Client: The target is a type II toxin-antitoxin system VapC family toxin from Bacteroidota: MNGNKVVLDSNIIIYLTKKQVEGTFLLNYDEVYVSIVAYMEVLGFHFTDPQEQQGTEEFLRQVEIIHTDFLIADFVIGYRKTRKIKLPDAITLATARRLNADLITVNEQDFRGLDPLVRIVVPPLIDR

The starting minibinder is: MTFRQRLFRALVREYRRVERLYRSGKLSEEEAVKAIEDIKNRFYIAFGAFSDEEFEEKLREFLSQ

Co-folded model of the target and the binder:
């Protein structure tokens, strides 16, 4: 666990912002990444609460944002030839593969079995 | 530098900024209290909710490293 790398999808970041997932587990990772597409999806999300907007912006300042290069694009192309997957999801999975990182998501089903070299992690939801 | 270290450094930087503004008279006591609450809110994703006492304890622990 310690020294591990992770990529966060956009939905997990929104869940963290809205306190639907507890985020202190992130402190156990050495490297936390977010694809540029997930970054755009999160900050394009309409947060009506300014405190949620500010907290999300601060969090994203501290993660490493990964731009889509041709190596990532090649993985994306392969995924989309294999199954019907939304382009942002394919980019996020390809980013995890490119970096040899785990992928943290709320929706394992979107990624299940598509790339066996990427471990999918689904943290528990806060039951409120 | 690890993700945890980056987060703690950012937290300390923001706290010290508010402290300097308060000591120089650029923030009232009420404004400084609000600024600290805003800092705690901005960092809750990874650190969770914490009280003023817990916040000061975390800062002391970080500064002692």
């Amino acid at each position: 666990m310690n020294g591990n790398k992770v990529v966060l999808d956009s939905n997990i970041i929104i869940y963290l912002t809205k306190k639907q997932v507890e985020g202190t587990f992130l402190l156990n990772y050495d490297e936390v990444y977010v694809s540029i597409v997930a970054y755009m999806e999160v900050l394009g999300f309409h947060f009506t609460d300014p405190q949620e907007q500010q907290g999300t912006e601060e969090f994203l300042r501290q993660v490493e944002i990964i731009h889509t290069d041709f190596l990532i694009a090649d993985f994306v192309i392969g995924y989309r030839k294999t199954r019907k997957i939304k382009l942002p999801d394919a980019i996020t999975l390809a980013t995890a593969r490119r970096l040899n990182a785990d992928l943290i998501t709320v929706n394992e089903q979107d990624f299940r079995g598509l790339d066996p070299l990427v471990r999918i992690v689904v943290p528990p939801l806060i039951d409120r | 530098m690890t993700f945890r270290q980056r987060l703690f450094r950012a937290l300390v930087r923001e706290y010290r900024r508010v402290e300097r503004l308060y000591r120089s008279g650029k923030l009232s006591e009420e404004e400084a209290v609000k600024a600290i609450e805003d800092i705690k809110n901005r960092f809750y994703i990874a650190f969770g909710a914490f009280s003023d006492e817990e916040f000061e304890e975390k800062l002391r622990e970080f500064l002692s490293q």

Consultant: Every structure and binding effect here comes from a prediction model's assessment of the interface, not from measurement.

Client: What does Y44→L do in the binder?

Consultant: Predicted binding is weaker, so the starting design remains the reference. Tyrosine hydrogen-bonds to the backbone of target T17 and rests against T17 and K19, whereas leucine finds no steady partner. The binder shifts, and its I45 loses target L16 and F59, suggesting that tyrosine helps seat the second helix.

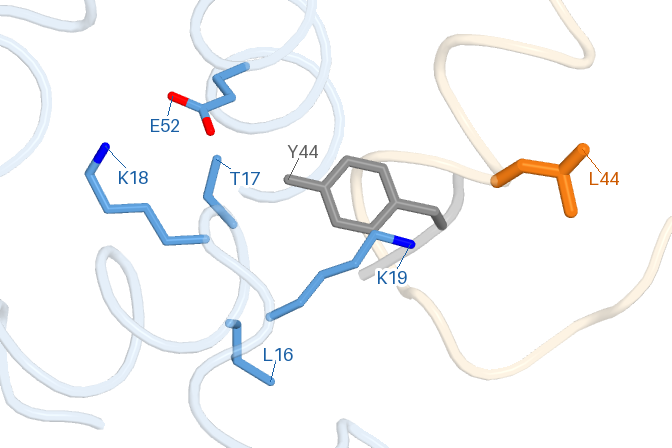
Y44→L near target T17 and K19, with the old side chain gray, the new one orange and target residues blue. Here and below, any dashes link polar atoms that lie close in one sampled model; only those that persist from model to model count as bonds in the text.

Client: And A49→G?

Consultant: It outperforms in silico and becomes the reference. This loop alanine has no lasting target contact, while glycine just reaches target E22. Glycine's flexibility may let the loop settle closer.

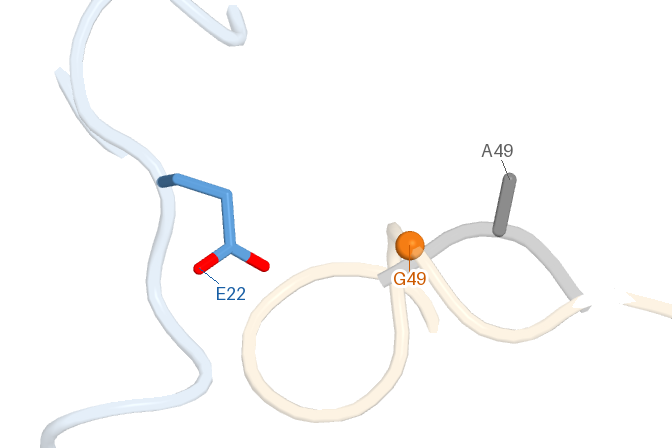
A49→G near target E22, with the old binder overlaid on the new pose.

Client: How about T2→A + R42→E?

Consultant: The pair is predicted to impair binding severely, leaving no reliable pose. In the reference, binder T2 lies against target D30, and R42 forms a salt bridge with target E58. Glutamate could repel E58, but the two substitutions cannot be judged separately.

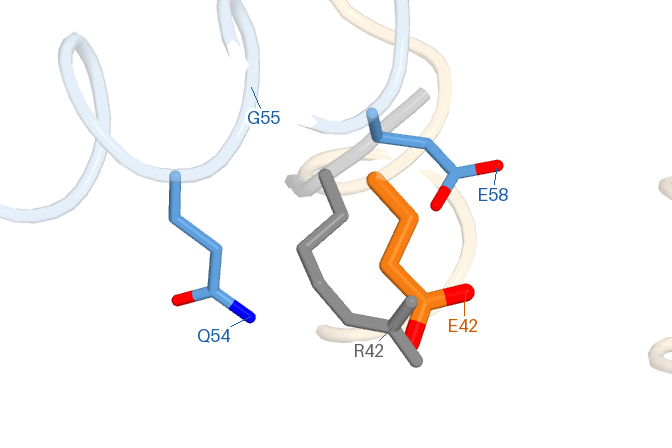
R42→E beside target Q54, G55 and E58.

Client: What about R42→Y + I45→L?

Consultant: This candidate is far inferior by the score and cannot be placed with confidence. Tyrosine cannot form the salt bridge, and leucine reshapes a side chain that fits against target L16, T17 and F59. Either could be responsible.

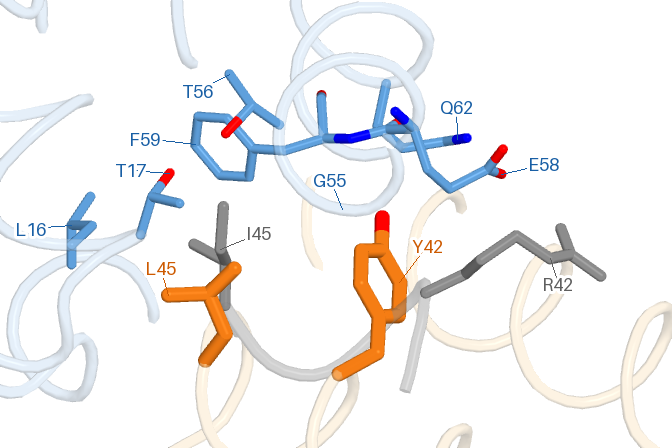
R42→Y + I45→L among target L16, T17, E58 and F59.

Client: What happens with F43→L?

Consultant: Predicted binding is much weaker, with no dependable pose. The phenylalanine, in the second helix, lies against target E58. Leucine is also hydrophobic, so the ring's size or flat shape may be what matters.

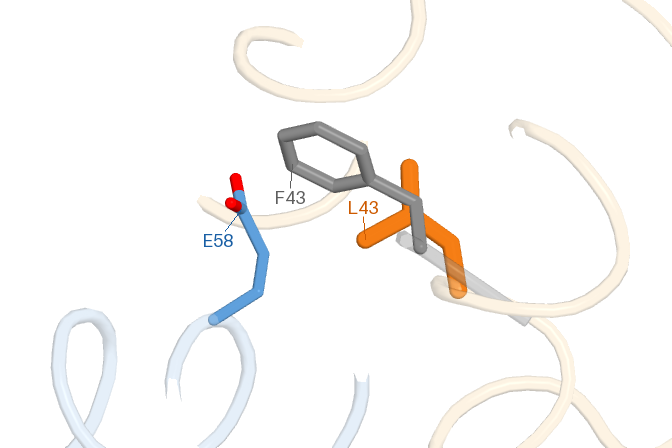
F43→L beside target E58.

Client: And R42→I + F50→K?

Consultant: It underperforms badly in silico, and its placement is uncertain. Besides removing the bridge to target E58, it puts a charge where the binder's loop phenylalanine covers target T24. Their separate costs are unknown.

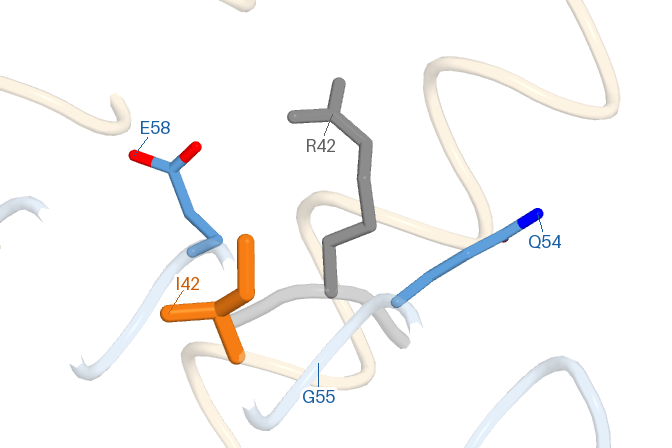
R42→I near target Q54, G55 and E58.

Client: What does F3→M + A10→G give?

Consultant: It is predicted to be very harmful, and no convincing pose emerges. Binder F3, in the first helix, nestles among target L26, V32, F59, Q62 and V63, with a backbone hydrogen bond to D30. Binder A10 only grazes target E58 and Q62. Methionine may fill the pocket poorly, or glycine may loosen the helix.

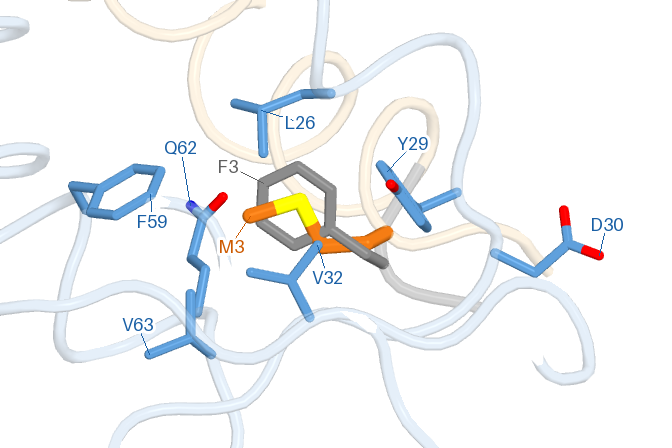
F3→M among target L26, V32, F59, Q62 and V63.

Client: How does A10→L + N41→T fare?

Consultant: It is far inferior by the score, without a trustworthy pose. Leucine might crowd target E58 and Q62, while threonine replaces an asparagine touching target Q51 and is branched close to the backbone, which helices tend to disfavor. Neither explanation is isolated.

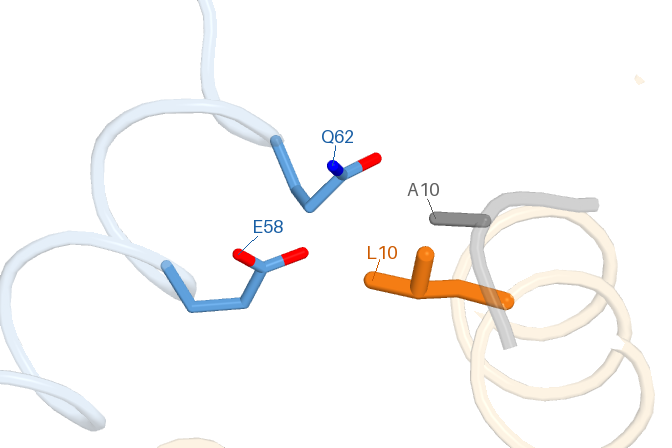
A10→L beside target E58 and Q62.

Client: And F3→E?

Consultant: Predicted binding is far weaker, and the binder has no well-defined position. A carboxylate is probably costly to bury where the ring meets target L26, V32, F59 and V63.

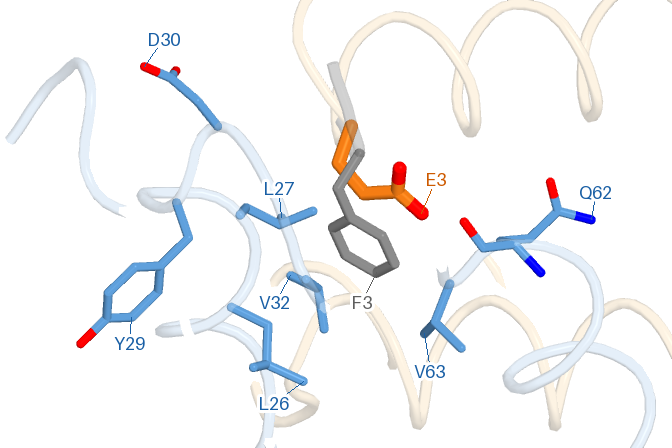
F3→E overlaid on the reference pose, near target L26, V32 and V63.

Client: What about Y44→F?

Consultant: It underperforms in silico. The ring still touches target T17 and G55 and gains L16, but loses K19 and the hydrogen bond to T17. Binder I45 also loses target L16 and T17, and binder F47 loses target L27. Together with the leucine result, this suggests that the hydroxyl matters.

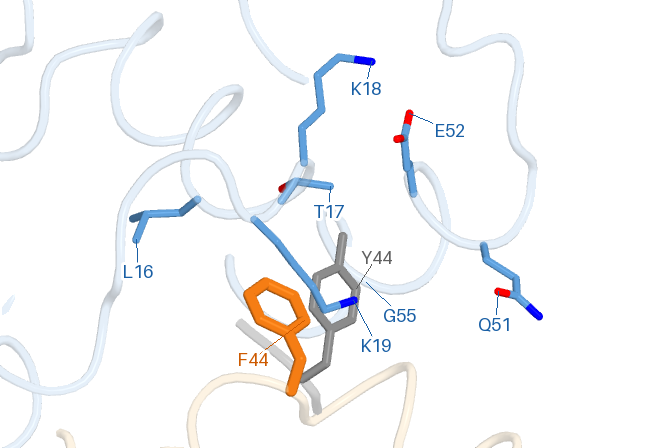
Y44→F near target L16, T17, K19 and G55.

Client: What is the effect of F3→N?

Consultant: It is predicted to impair binding greatly, with no credible pose. Asparagine is neutral, so charge alone cannot explain this position's sensitivity. The pocket around target V32 and F59 seems to need nonpolar bulk.

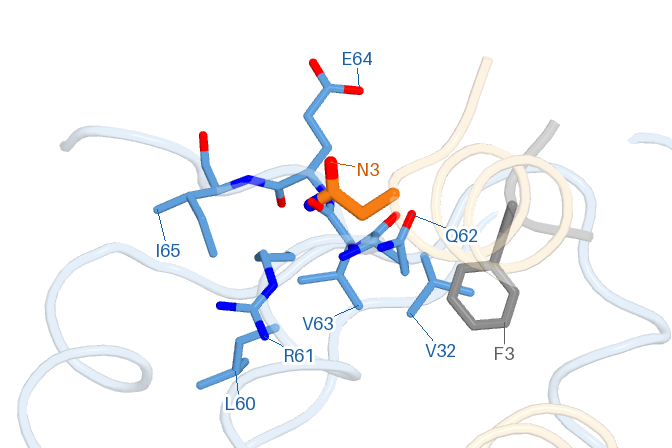
F3→N overlaid on the reference pose, near target V32, Q62 and V63.

Client: And T2→N + A46→H?

Consultant: The candidate is far inferior by the score. Asparagine keeps the contact with target D30. Binder A46 skims target G23, T24 and L27, whereas histidine meets F59. Binder R4 gains a hydrogen bond to target L27's backbone and a salt bridge to D30, but binder L7 loses target Q62 and F47 loses L27. Histidine's bulk may force this rearrangement, though it is not tested alone.

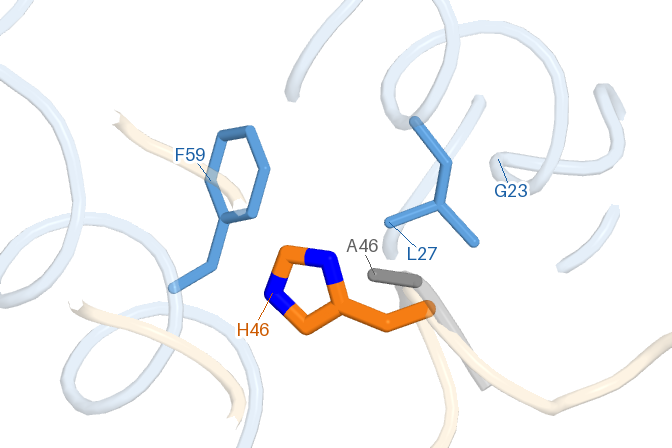
A46→H among target G23, L27 and F59.

Client: How about N41→Y?

Consultant: Predicted binding is much weaker, and the pose becomes unreliable. The asparagine sits against target Q51, where a large ring may simply not fit.

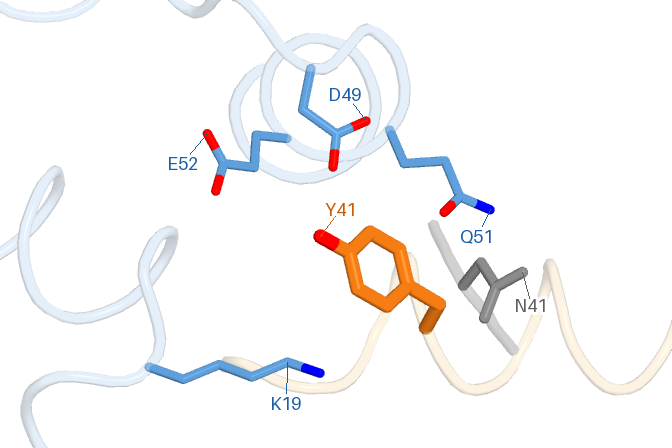
N41→Y near target K19, D49, Q51 and E52.

Client: What does L7→V + R42→D do?

Consultant: It is predicted to improve binding and becomes the reference. Valine keeps leucine's contact with target Q62, while aspartate gives up the salt bridge and only brushes target Q54, G55 and E58. Binder F3 gains target L27, and binder N41 leaves target Q51. Shorter side chains may allow a better fit, though neither earns the credit alone. The bridge is evidently dispensable here, so its loss need not explain the earlier R42 results.

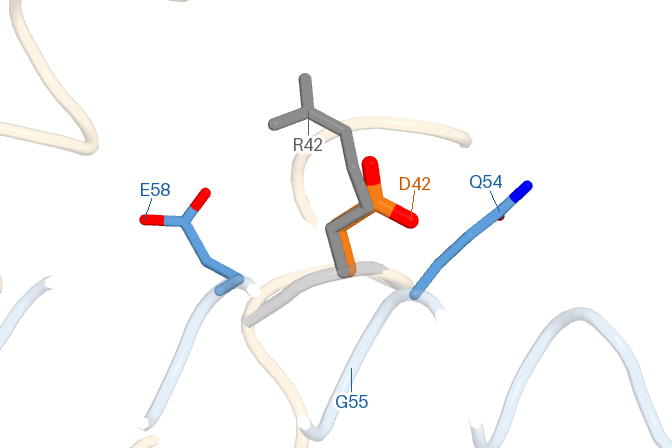
R42→D beside target Q54, G55 and E58.

Client: And R4→E + F47→V?

Consultant: It underperforms heavily in silico, with no reliable pose. Binder R4 and F47 both rest on target L27 in the reference. The pair alters both contacts, and may also bring a negative charge near target D30.

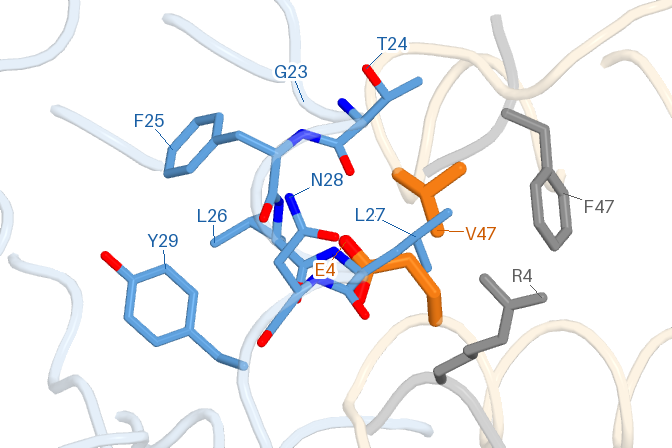
R4→E + F47→V overlaid on the reference pose, near target T24, L27 and N28.

Client: What about F47→V + F55→L?

Consultant: This candidate is superior by the score and is the new reference. Valine touches target T24 and L27 only lightly, but binder V7 and F8 now reach L27, perhaps using the freed space. Binder position 55, in the third helix, has no steady target contact with either residue. Since V47 is tolerated here, R4→E looks the likelier problem in the previous pair, although F55→L could be compensating.

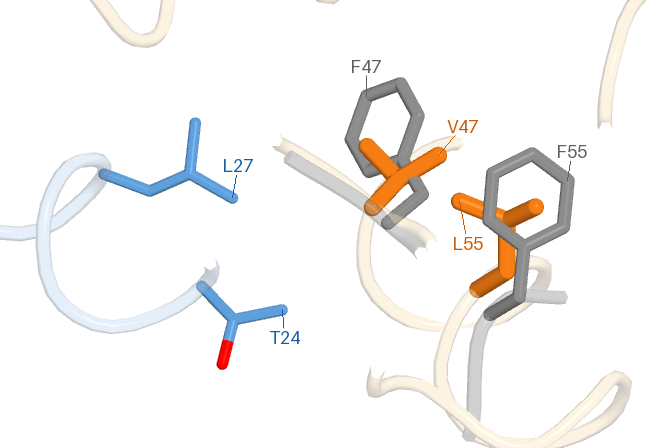
F47→V + F55→L, with target T24 and L27.

Client: How does M1→N + F43→S do?

Consultant: The pair is predicted to be harmful. Binder position 1 goes from grazing target D30 and E31 to grazing only E31, and serine scarcely reaches target E58, where the ring rested. Binder R4 and F8 also lose target L27. Removing the ring is a plausible cause, but this milder outcome than F43→L comes with a second substitution and a different reference.

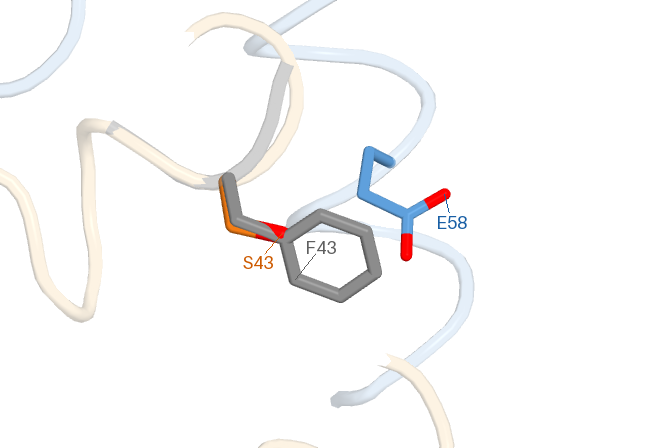
F43→S beside target E58.

Client: And F3→R?

Consultant: Predicted binding is far weaker, with no dependable pose. Arginine is large, but its charged tip probably suits the nonpolar pocket, now including target L27, no better than glutamate does.

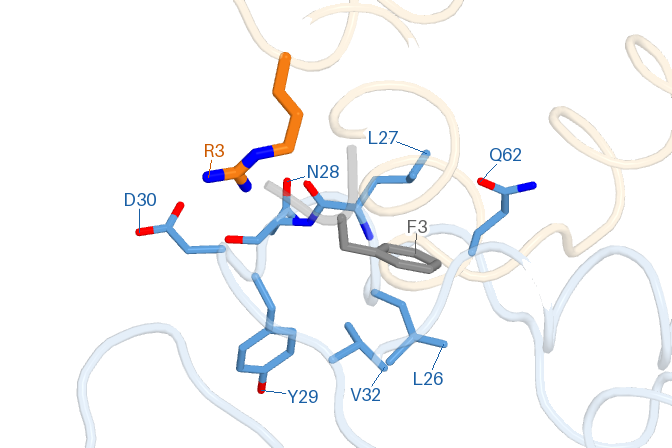
F3→R overlaid on the reference pose, near target L26, L27, V32 and Q62.

Client: What about F3→M + A10→N?

Consultant: It is far inferior by the score and has no convincing placement. Methionine again replaces the pocket's ring, while asparagine adds polar bulk near target E58 and Q62. Both methionine candidates also change binder A10, so methionine is suspect without being isolated.

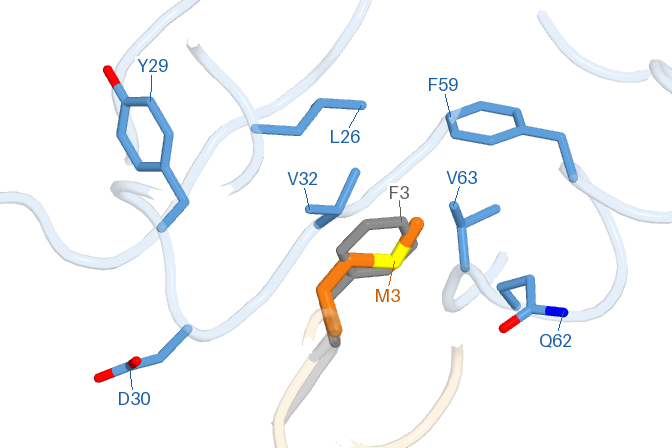
F3→M among target L26, V32, F59, Q62 and V63.

Client: Which design is best overall?

Consultant: The one carrying L7→V + R42→D + F47→V + A49→G + F55→L. It far outperforms the start in silico, with a confidently predicted interface: MTFRQRVFRALVREYRRVERLYRSGKLSEEEAVKAIEDIKNDFYIAVGGFSDEELEEKLREFLSQ

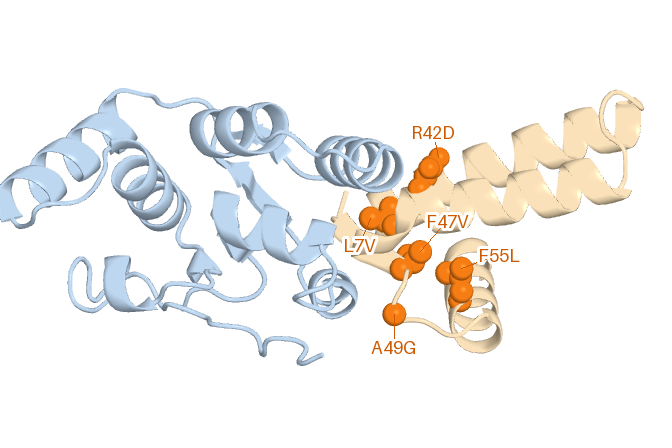
The final complex, with the target pale blue, the binder pale orange and side chains differing from the start as orange spheres.

Client: What does this target want from a binder?

Consultant: The predictions favor phenylalanine at binder position 3, in the pocket of target L26, L27, V32, F59, Q62 and V63. They favor tyrosine at 44, hydrogen-bonding to target T17's backbone, and phenylalanine at 43 against target E58. Binder I45 adds nonpolar contact with target L16, T17 and F59, while R4, V7, F8 and F50 gather around target L27, though these are not tested singly.

Glycine is favored at binder position 49, where the final backbone hydrogen-bonds to target E22. Shorter side chains at 7, 42 and 47 do well in the pairs retained, without a salt bridge to target E58. The predictions argue against polar or charged residues at 3, losing the hydroxyl at 44, leucine at 43 and a large ring at 41. More tentatively, they discourage an acid at 4 and replacing the alanines at 10 and 46.